We began with an 87-residue minibinder, modelled against a metallo-beta-lactamase domain-containing protein from Aquimarina.

The target: MPKFFLLFATIFSCFFSRAQENISITYTGNMGVYITDKQSSVLIDGLHTRYGDDYLFPTAKLVNEINTQLQPDVILFTHYHGDHFSVELAKEYLKKNKETHVFGANQITKHFSSNSNQIHTIATNDYNKQIKPIKKATITGFKVDHVGKRHSAVENVGFIIEISNKKILHVGDTDWLQEINLFDQLKLSEEAIDIAILPYWMLLSDNATLLIKENINTKHIIATHISPQIKKEELSKLKNTYPHVHFFTKLKQQIQL

The starting design: MIILNNGKYIIKYRKIPSSSPKDDSEVEETLEELKERFPLGYEVFLEIVKLLKNYYVFIEIDGDIADVYITDLDTGEEYQLIIKKIK

In silico complex, binder last:
Amino acid sequence: MPKFFLLFATIFSCFFSRAQENISITYTGNMGVYITDKQSSVLIDGLHTRYGDDYLFPTAKLVNEINTQLQPDVILFTHYHGDHFSVELAKEYLKKNKETHVFGANQITKHFSSNSNQIHTIATNDYNKQIKPIKKATITGFKVDHVGKRHSAVENVGFIIEISNKKILHVGDTDWLQEINLFDQLKLSEEAIDIAILPYWMLLSDNATLLIKENINTKHIIATHISPQIKKEELSKLKNTYPHVHFFTKLKQQIQL
Amino acid sequence: MIILNNGKYIIKYRKIPSSSPKDDSEVEETLEELKERFPLGYEVFLEIVKLLKNYYVFIEIDGDIADVYITDLDTGEEYQLIIKKIK
Repeated sequence: MPKFFLLFATIFSCFFSRAQENISITYTGNMGVYITDKQSSVLIDGLHTRYGDDYLFPTAKLVNEINTQLQPDVILFTHYHGDHFSVELAKEYLKKNKETHVFGANQITKHFSSNSNQIHTIATNDYNKQIKPIKKATITGFKVDHVGKRHSAVENVGFIIEISNKKILHVGDTDWLQEINLFDQLKLSEEAIDIAILPYWMLLSDNATLLIKENINTKHIIATHISPQIKKEELSKLKNTYPHVHFFTKLKQQIQL
Repeated sequence: MIILNNGKYIIKYRKIPSSSPKDDSEVEETLEELKERFPLGYEVFLEIVKLLKNYYVFIEIDGDIADVYITDLDTGEEYQLIIKKIK
């Protein structure tokens, strides 16, 4: 082979290898995150409004950026509480972005047209995982019980997003729920999770490190659902206890993989 | 928010954020317990839920205070009916 042809093939090989390393995760408020590898894009719990004083929410500027610039291919909602979901903002997004796929439980998807192959209802009558490829991403949805007996009728669902050979878990508003052996039913430690997005209160358990290792077994943790009114001392204590956890507290905070 | 005060009871009704991520009390009381111990509050509850097509109710009672949490199951919106006895 000519030396020029061999050199060209080597450069081409290196170029393909680097294309799979650019995943970004951007905080949109409360448990909202925007995930992209530049080919596929997913927004989870990112279209919601002010919901009292204890929940960070996207600014009007950020909502406009979501609608017109970020334009996720897939929008996911873990449950219908107002600190995670706005039916009005979701409908407004879909008017502007007609090819977007939507995932959630029936409490979410009943607000949208049922005659579209773009609306995906996650069943909540058992813990079976439902898997759907969308472009170059794969979305897995499943029931994950909402914390609190008061919220037993809430259809909280978790997601695994596979993008650029990374698996990103988002669990919504769950907790360990040991009384029902929730995580024995979910079997997430077998899924090879690269990043787990958890509500911060799952770190408050005395044995949280062991529980995460045994029940999720993830390389990285992002802590979310952190009140903008959290006391500085409380947040500092959590950060000192968990120095390797990524704490999302400010809009547009970002990590790259 | 609506506040009613008849000198024996204070009754408050308000829309609330849907959840506290950690409730300190998860002891659920029945509608019969509410009716027996807080009969005026029970009557107000009955009038409120006439406005809802589908709802879920969760009741906590601690001494002279009843907290009645009402969820509209079509929207996920939550409301709190608080009944407080005055001595």

Nothing here was measured in an experiment; every structure and every effect on binding was a computational prediction.

One binder loop laid P17 and S18 against the target's Y51, with Y55 and H81 alongside. The same loop rested P21 and K22 on target W201 and paired D23 with target R150. From the binder's strands, F58, Y69 and E78 also gathered around R150, while Y56 met target S152 and A153. Binder D74 added a salt bridge to target K110.

## Step 1: E26F+L73K

Both replacements fell in binder loops, where E26 had grazed target K149 and L73 had brushed target Y80, Q107, K110 and A153. The E26F+L73K variant showed reduced predicted binding. No reliable pose emerged. A lysine near target K110 might have been repelled, but the two effects could not be separated.

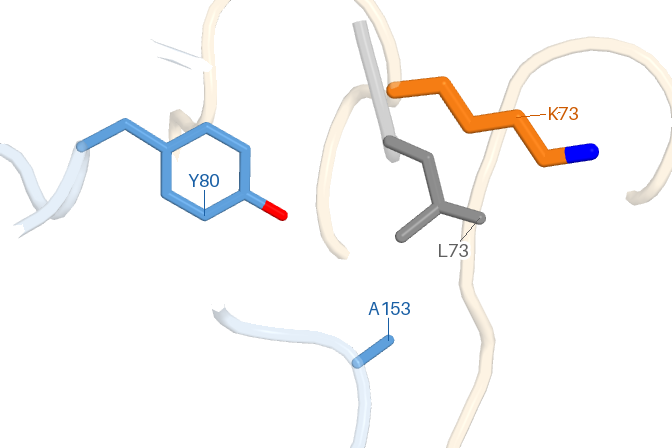
L73K near target Y80 and A153, with the old side chain gray, the new one orange and target residues blue. Each close-up shows one of several predicted models, with close polar atoms joined by dashes; the discussion ignores those that don't recur across predictions.

## Step 2: L73K+K85R

Here L73K was paired with a replacement at binder K85, on strand 5, which had no lasting contact with the target. Swapping in L73K+K85R left a weaker predicted binder than the start. Its placement was uncertain, but two losses sharing L73K cast suspicion on that lysine, without isolating it.

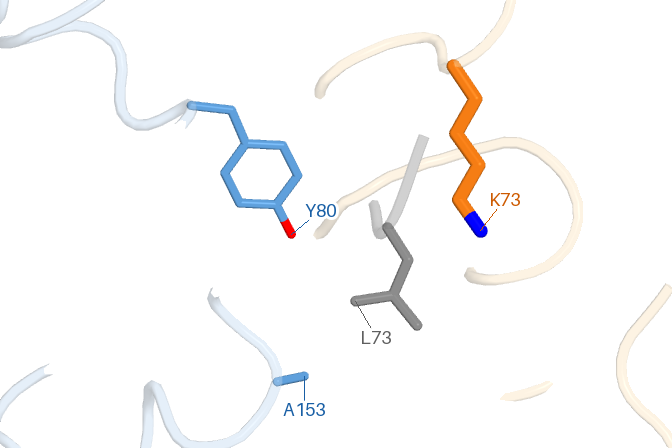
L73K laid onto the earlier design's pose, beside target Y80 and A153.

## Step 3: T71Y

Binder T71, on strand 4, had only just reached target Y80. Put simply, T71Y was predicted to make the binder stick less tightly. The complex could not be modelled with confidence; perhaps there was too little room for an aromatic ring.

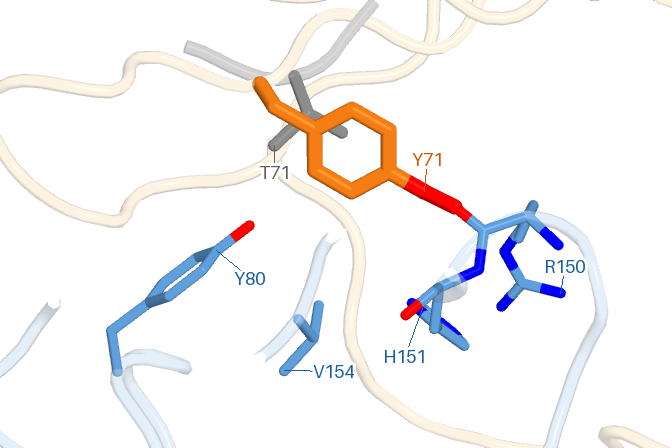
T71Y among target Y80, R150, H151 and V154.

## Step 4: S18Q

In the binder's loop, S18 had nestled against target Y51 and H81 and hydrogen-bonded to both. The takeaway for S18Q was that predicted binding held roughly steady, so the start remained the running best. Glutamine might have offered substitute hydrogen bonds, though there was no trustworthy pose to show them.

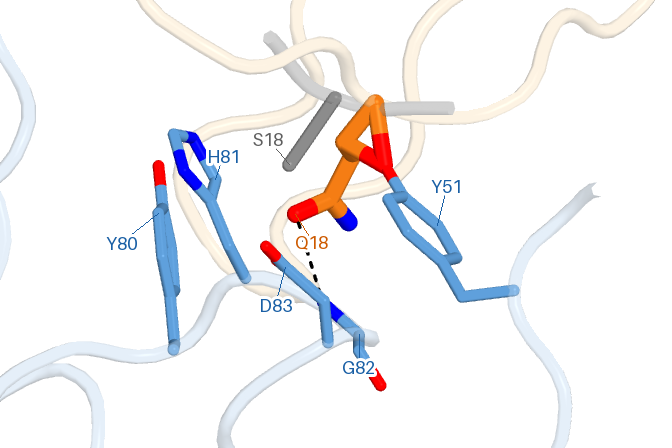
S18Q with target Y51, Y80, H81, G82 and D83.

## Step 5: Y56E

On binder strand 3, Y56 had hydrogen-bonded to target S152 and leaned on A153. The Y56E variant showed poorer computed binding. Its contacts were unresolved, but a flexible, charged glutamate plausibly covered the target's small, nonpolar alanine less well than a ring did.

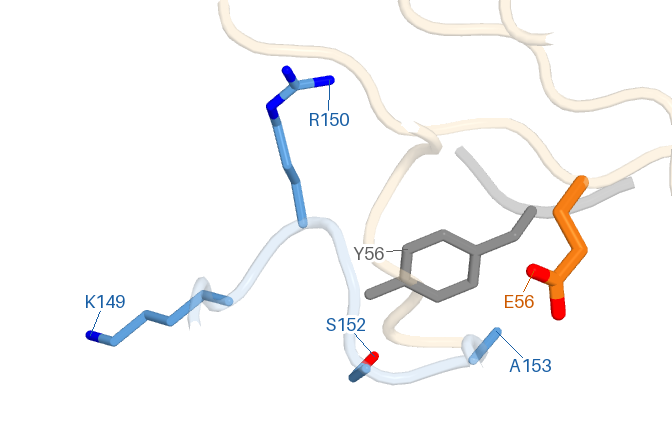
Y56E beside target K149, R150, S152 and A153.

## Step 6: S18P+F58L

This step changed binder S18, the partner of target Y51 and H81, and binder F58, which lay on strand 3 against target K149 and R150. Swapping in both weakened predicted binding and left no dependable pose. Proline lacks serine's hydrogen-bond donors, and leucine lacks phenylalanine's flat face, so either could have been responsible.

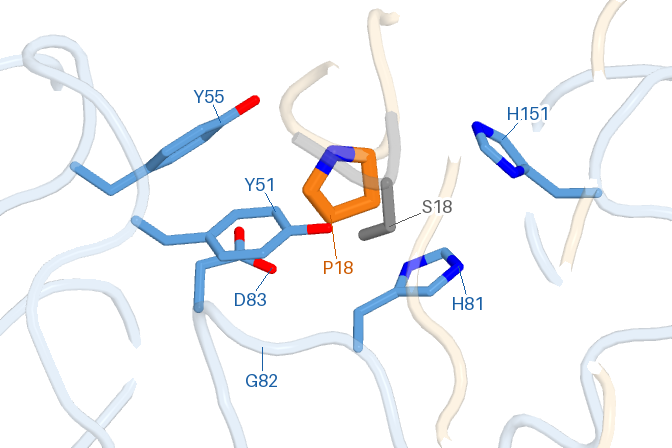
S18P with nearby target residues, including Y51, Y55, H81 and H151.

## Step 7: I16L

Binder loop residue I16 had made only glancing contact with target Y51 and R150. In short, I16L loosened the predicted hold on the target. The variant could not be placed reliably, and those faint contacts did not explain the loss.

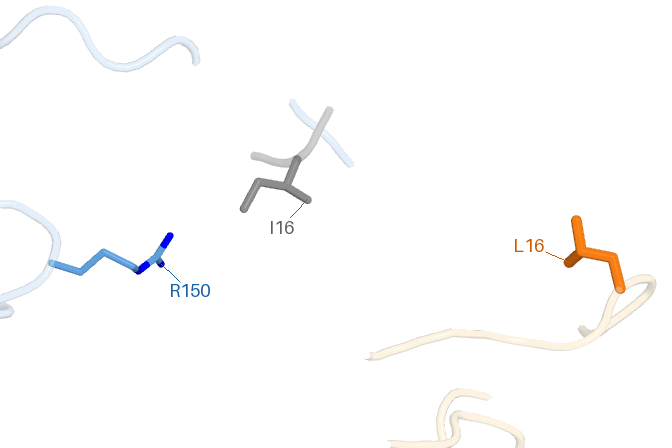
I16L overlaid on the earlier design's pose, next to target R150.

## Step 8: F58E

Now binder F58 changed alone, trading the ring that lay against target K149 and R150 for an acid. The upshot for F58E was that modelled binding deteriorated. No clear pose resulted. Although an acid can pair with lysine or arginine, those side chains also offer long surfaces to pack against, and the ring probably suited them better.

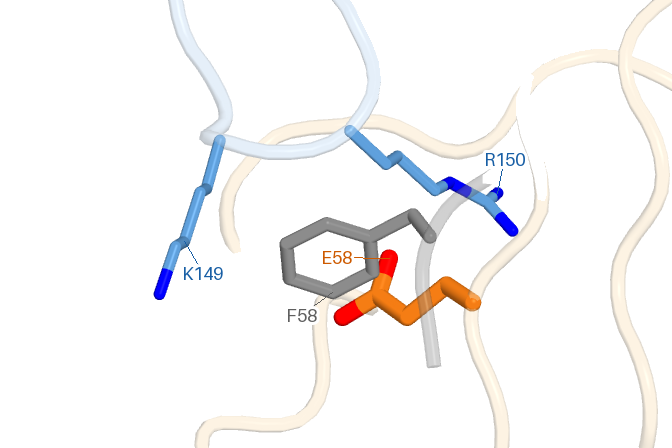
F58E beside target K149 and R150.

## Step 9: G76W

Binder G76, on strand 5, had skimmed target Y80 and H81. The G76W variant showed diminished binding in the prediction. Its position was unsettled; the largest side chain may have crowded a spot that previously held none.

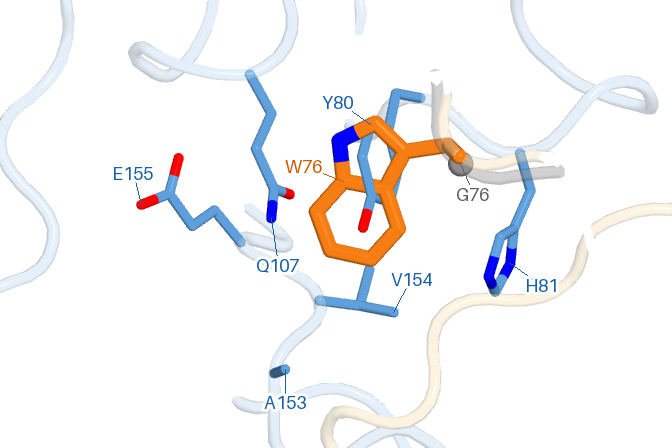
G76W laid onto the earlier design's pose, near target residues including Y80, H81, Q107 and A153.

## Step 10: S20M

Back in the binder's loop, S20 had lightly touched target Y55. Swapping in S20M left an about equally good predicted binder. The methionine lay against Y55 and hydrogen-bonded to it through the backbone, but the cost of ordering a flexible side chain may have offset those gains. The start was still the running best.

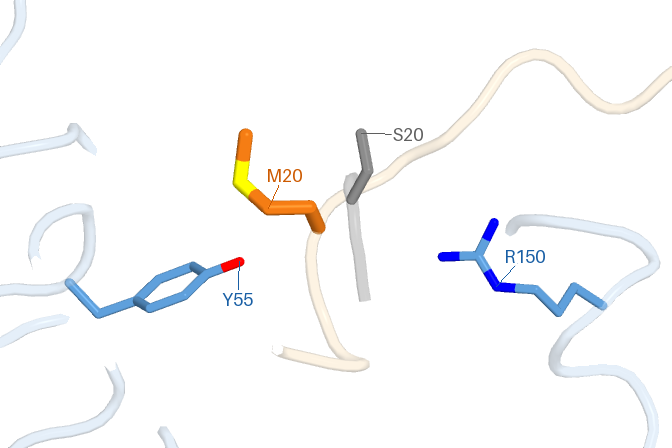
S20M with target Y55 and R150.

## Step 11: K22R+Y56H

Binder loop residue K22 had rested on target W201, while binder Y56 had engaged target S152 and A153. Put simply, K22R+Y56H was predicted to make the binder stick more tightly, and this became the running best.

R22 still lay on W201, and added a hydrogen bond to its backbone and a salt bridge to target D175. H56 kept both of tyrosine's contacts, as suited a polar ring. Arginine's broad, charged tip, able to bond in several directions, looked the likelier source of the gain, but neither replacement was tried alone.

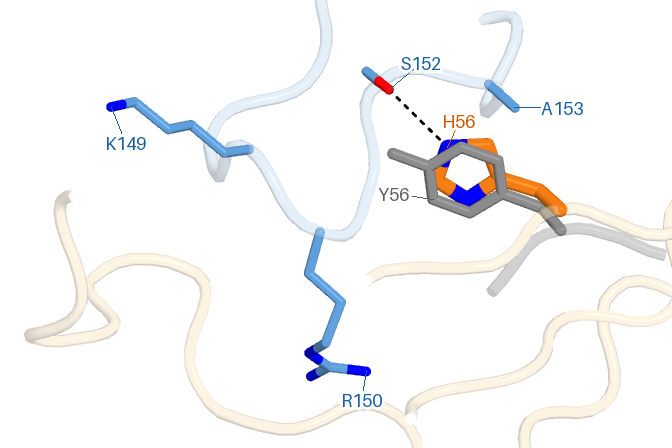
Y56H beside target K149, R150, S152 and A153.

## Step 12: P17Y

In the new running best, binder loop residue P17 sat against target Y51. The takeaway for P17Y was that predicted binding improved greatly, and it was carried forward.

Y17 covered both Y51 and G52 of the target. Its neighbours changed too: binder S19 gained a backbone hydrogen bond to target Y55 and lost a bond to R150, while binder S18 lost its hydrogen bonds to Y51. The ring probably supplied a broader packing surface, and removing proline may have let the loop resettle.

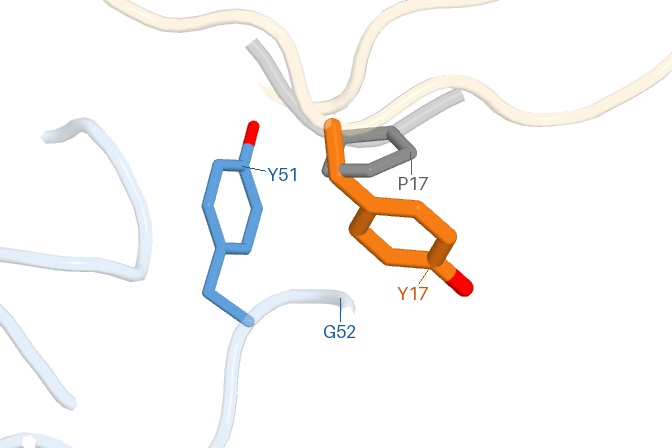
P17Y against target Y51 and G52.

## Step 13: Y17H+S20N

This pair replaced binder Y17, lying across target Y51 and G52, and binder S20, which now had no consistent target partner. The Y17H+S20N variant showed sharply reduced predicted binding and was set aside. No convincing pose remained. A smaller, more polar ring may have given up tyrosine's packing, though the asparagine could also have disturbed the loop.

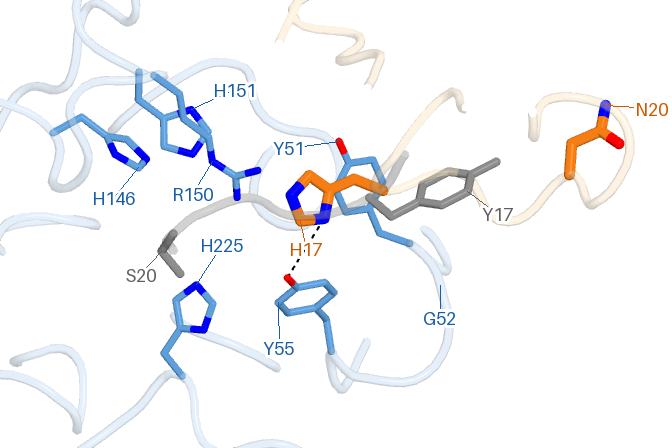
Y17H+S20N among target residues including Y51, G52, Y55 and R150.

## Step 14: F58V+G76L

On the binder's strands, F58 had pressed against target K149 and R150, and G76 had grazed target Y51, Y80 and H81. Swapping in F58V+G76L left a far weaker predicted binder than the running best. The pose was uncertain. Losing the ring and adding bulk at the glycine both echoed earlier losses, and either or both might have mattered.

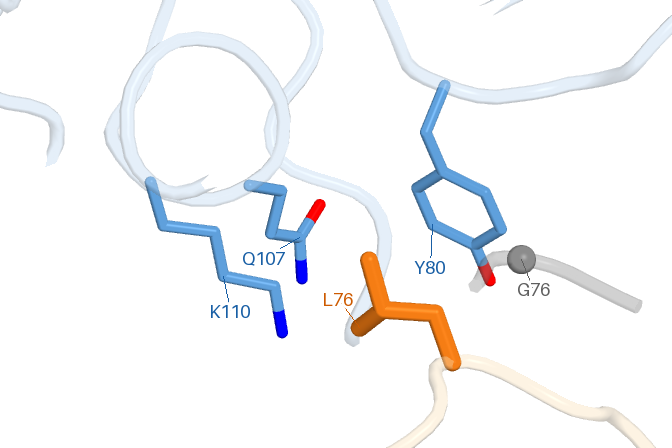
G76L near target Y80, Q107 and K110.

## Step 15: T71A

Binder T71, on strand 4, still made only marginal contact with target Y80. In plain terms, T71A tightened the predicted hold, and it joined the running best. Alanine itself had no persistent target contact, but binder H56 now reached target R150, and binder L73 settled on target A153. Trimming this side chain may have let the surfaces draw closer, which also fitted the loss with bulky T71Y.

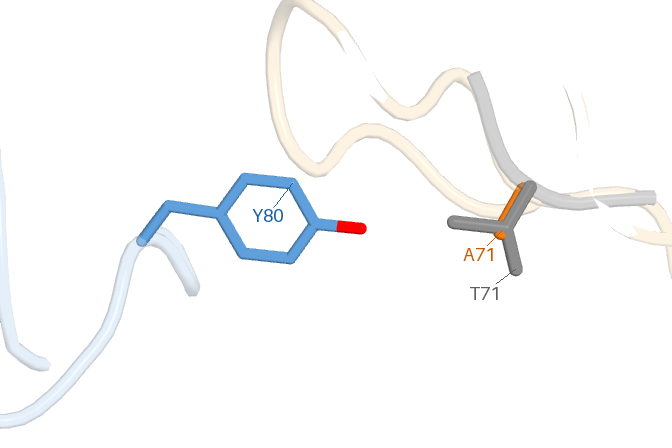
T71A beside target Y80.

## What the predictions favored

The best design overall carried P17Y+K22R+Y56H+T71A. It was predicted to bind far better than the start, with a confidently modelled interface.

Its sequence: MIILNNGKYIIKYRKIYSSSPRDDSEVEETLEELKERFPLGYEVFLEIVKLLKNYHVFIEIDGDIADVYIADLDTGEEYQLIIKKIK

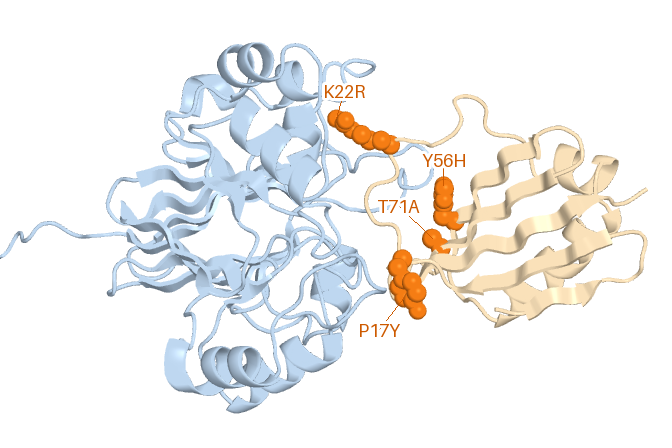
The whole final complex, with the target pale blue, the binder pale orange and side chains that differ from the start as orange spheres.

In the binder's loop, the predictions favored tyrosine at position 17, spread over target Y51 and G52. Small polar residues followed it: S18 bonded to target R150 and H151, and S19 to target Y55, D83, H146, D173 and H225. At binder position 22, arginine combined packing on target W201 with bonds to D175 and S205, although its benefit was seen only alongside Y56H.

On the binder's strands, they favored a hydrogen-bonding ring at 56 for target S152 and A153, an aromatic ring at 58 for target K149 and R150, and a small side chain at 71. Target R150 was a hub, surrounded by the binder's H56, F58 and Y69 rings and salt-bridged by its D24 and E78. Binder D74 kept its pairing with target K110. Those three acids were never varied, so their value was inferred from the structure alone.

The predictions argued against acids in place of the rings at binder positions 56 and 58, bulk at 71 or 76, and even the modest I16L. Less certainly, because these came only in pairs, they also disfavored lysine at 73, histidine at 17 and smaller aliphatic side chains at 58.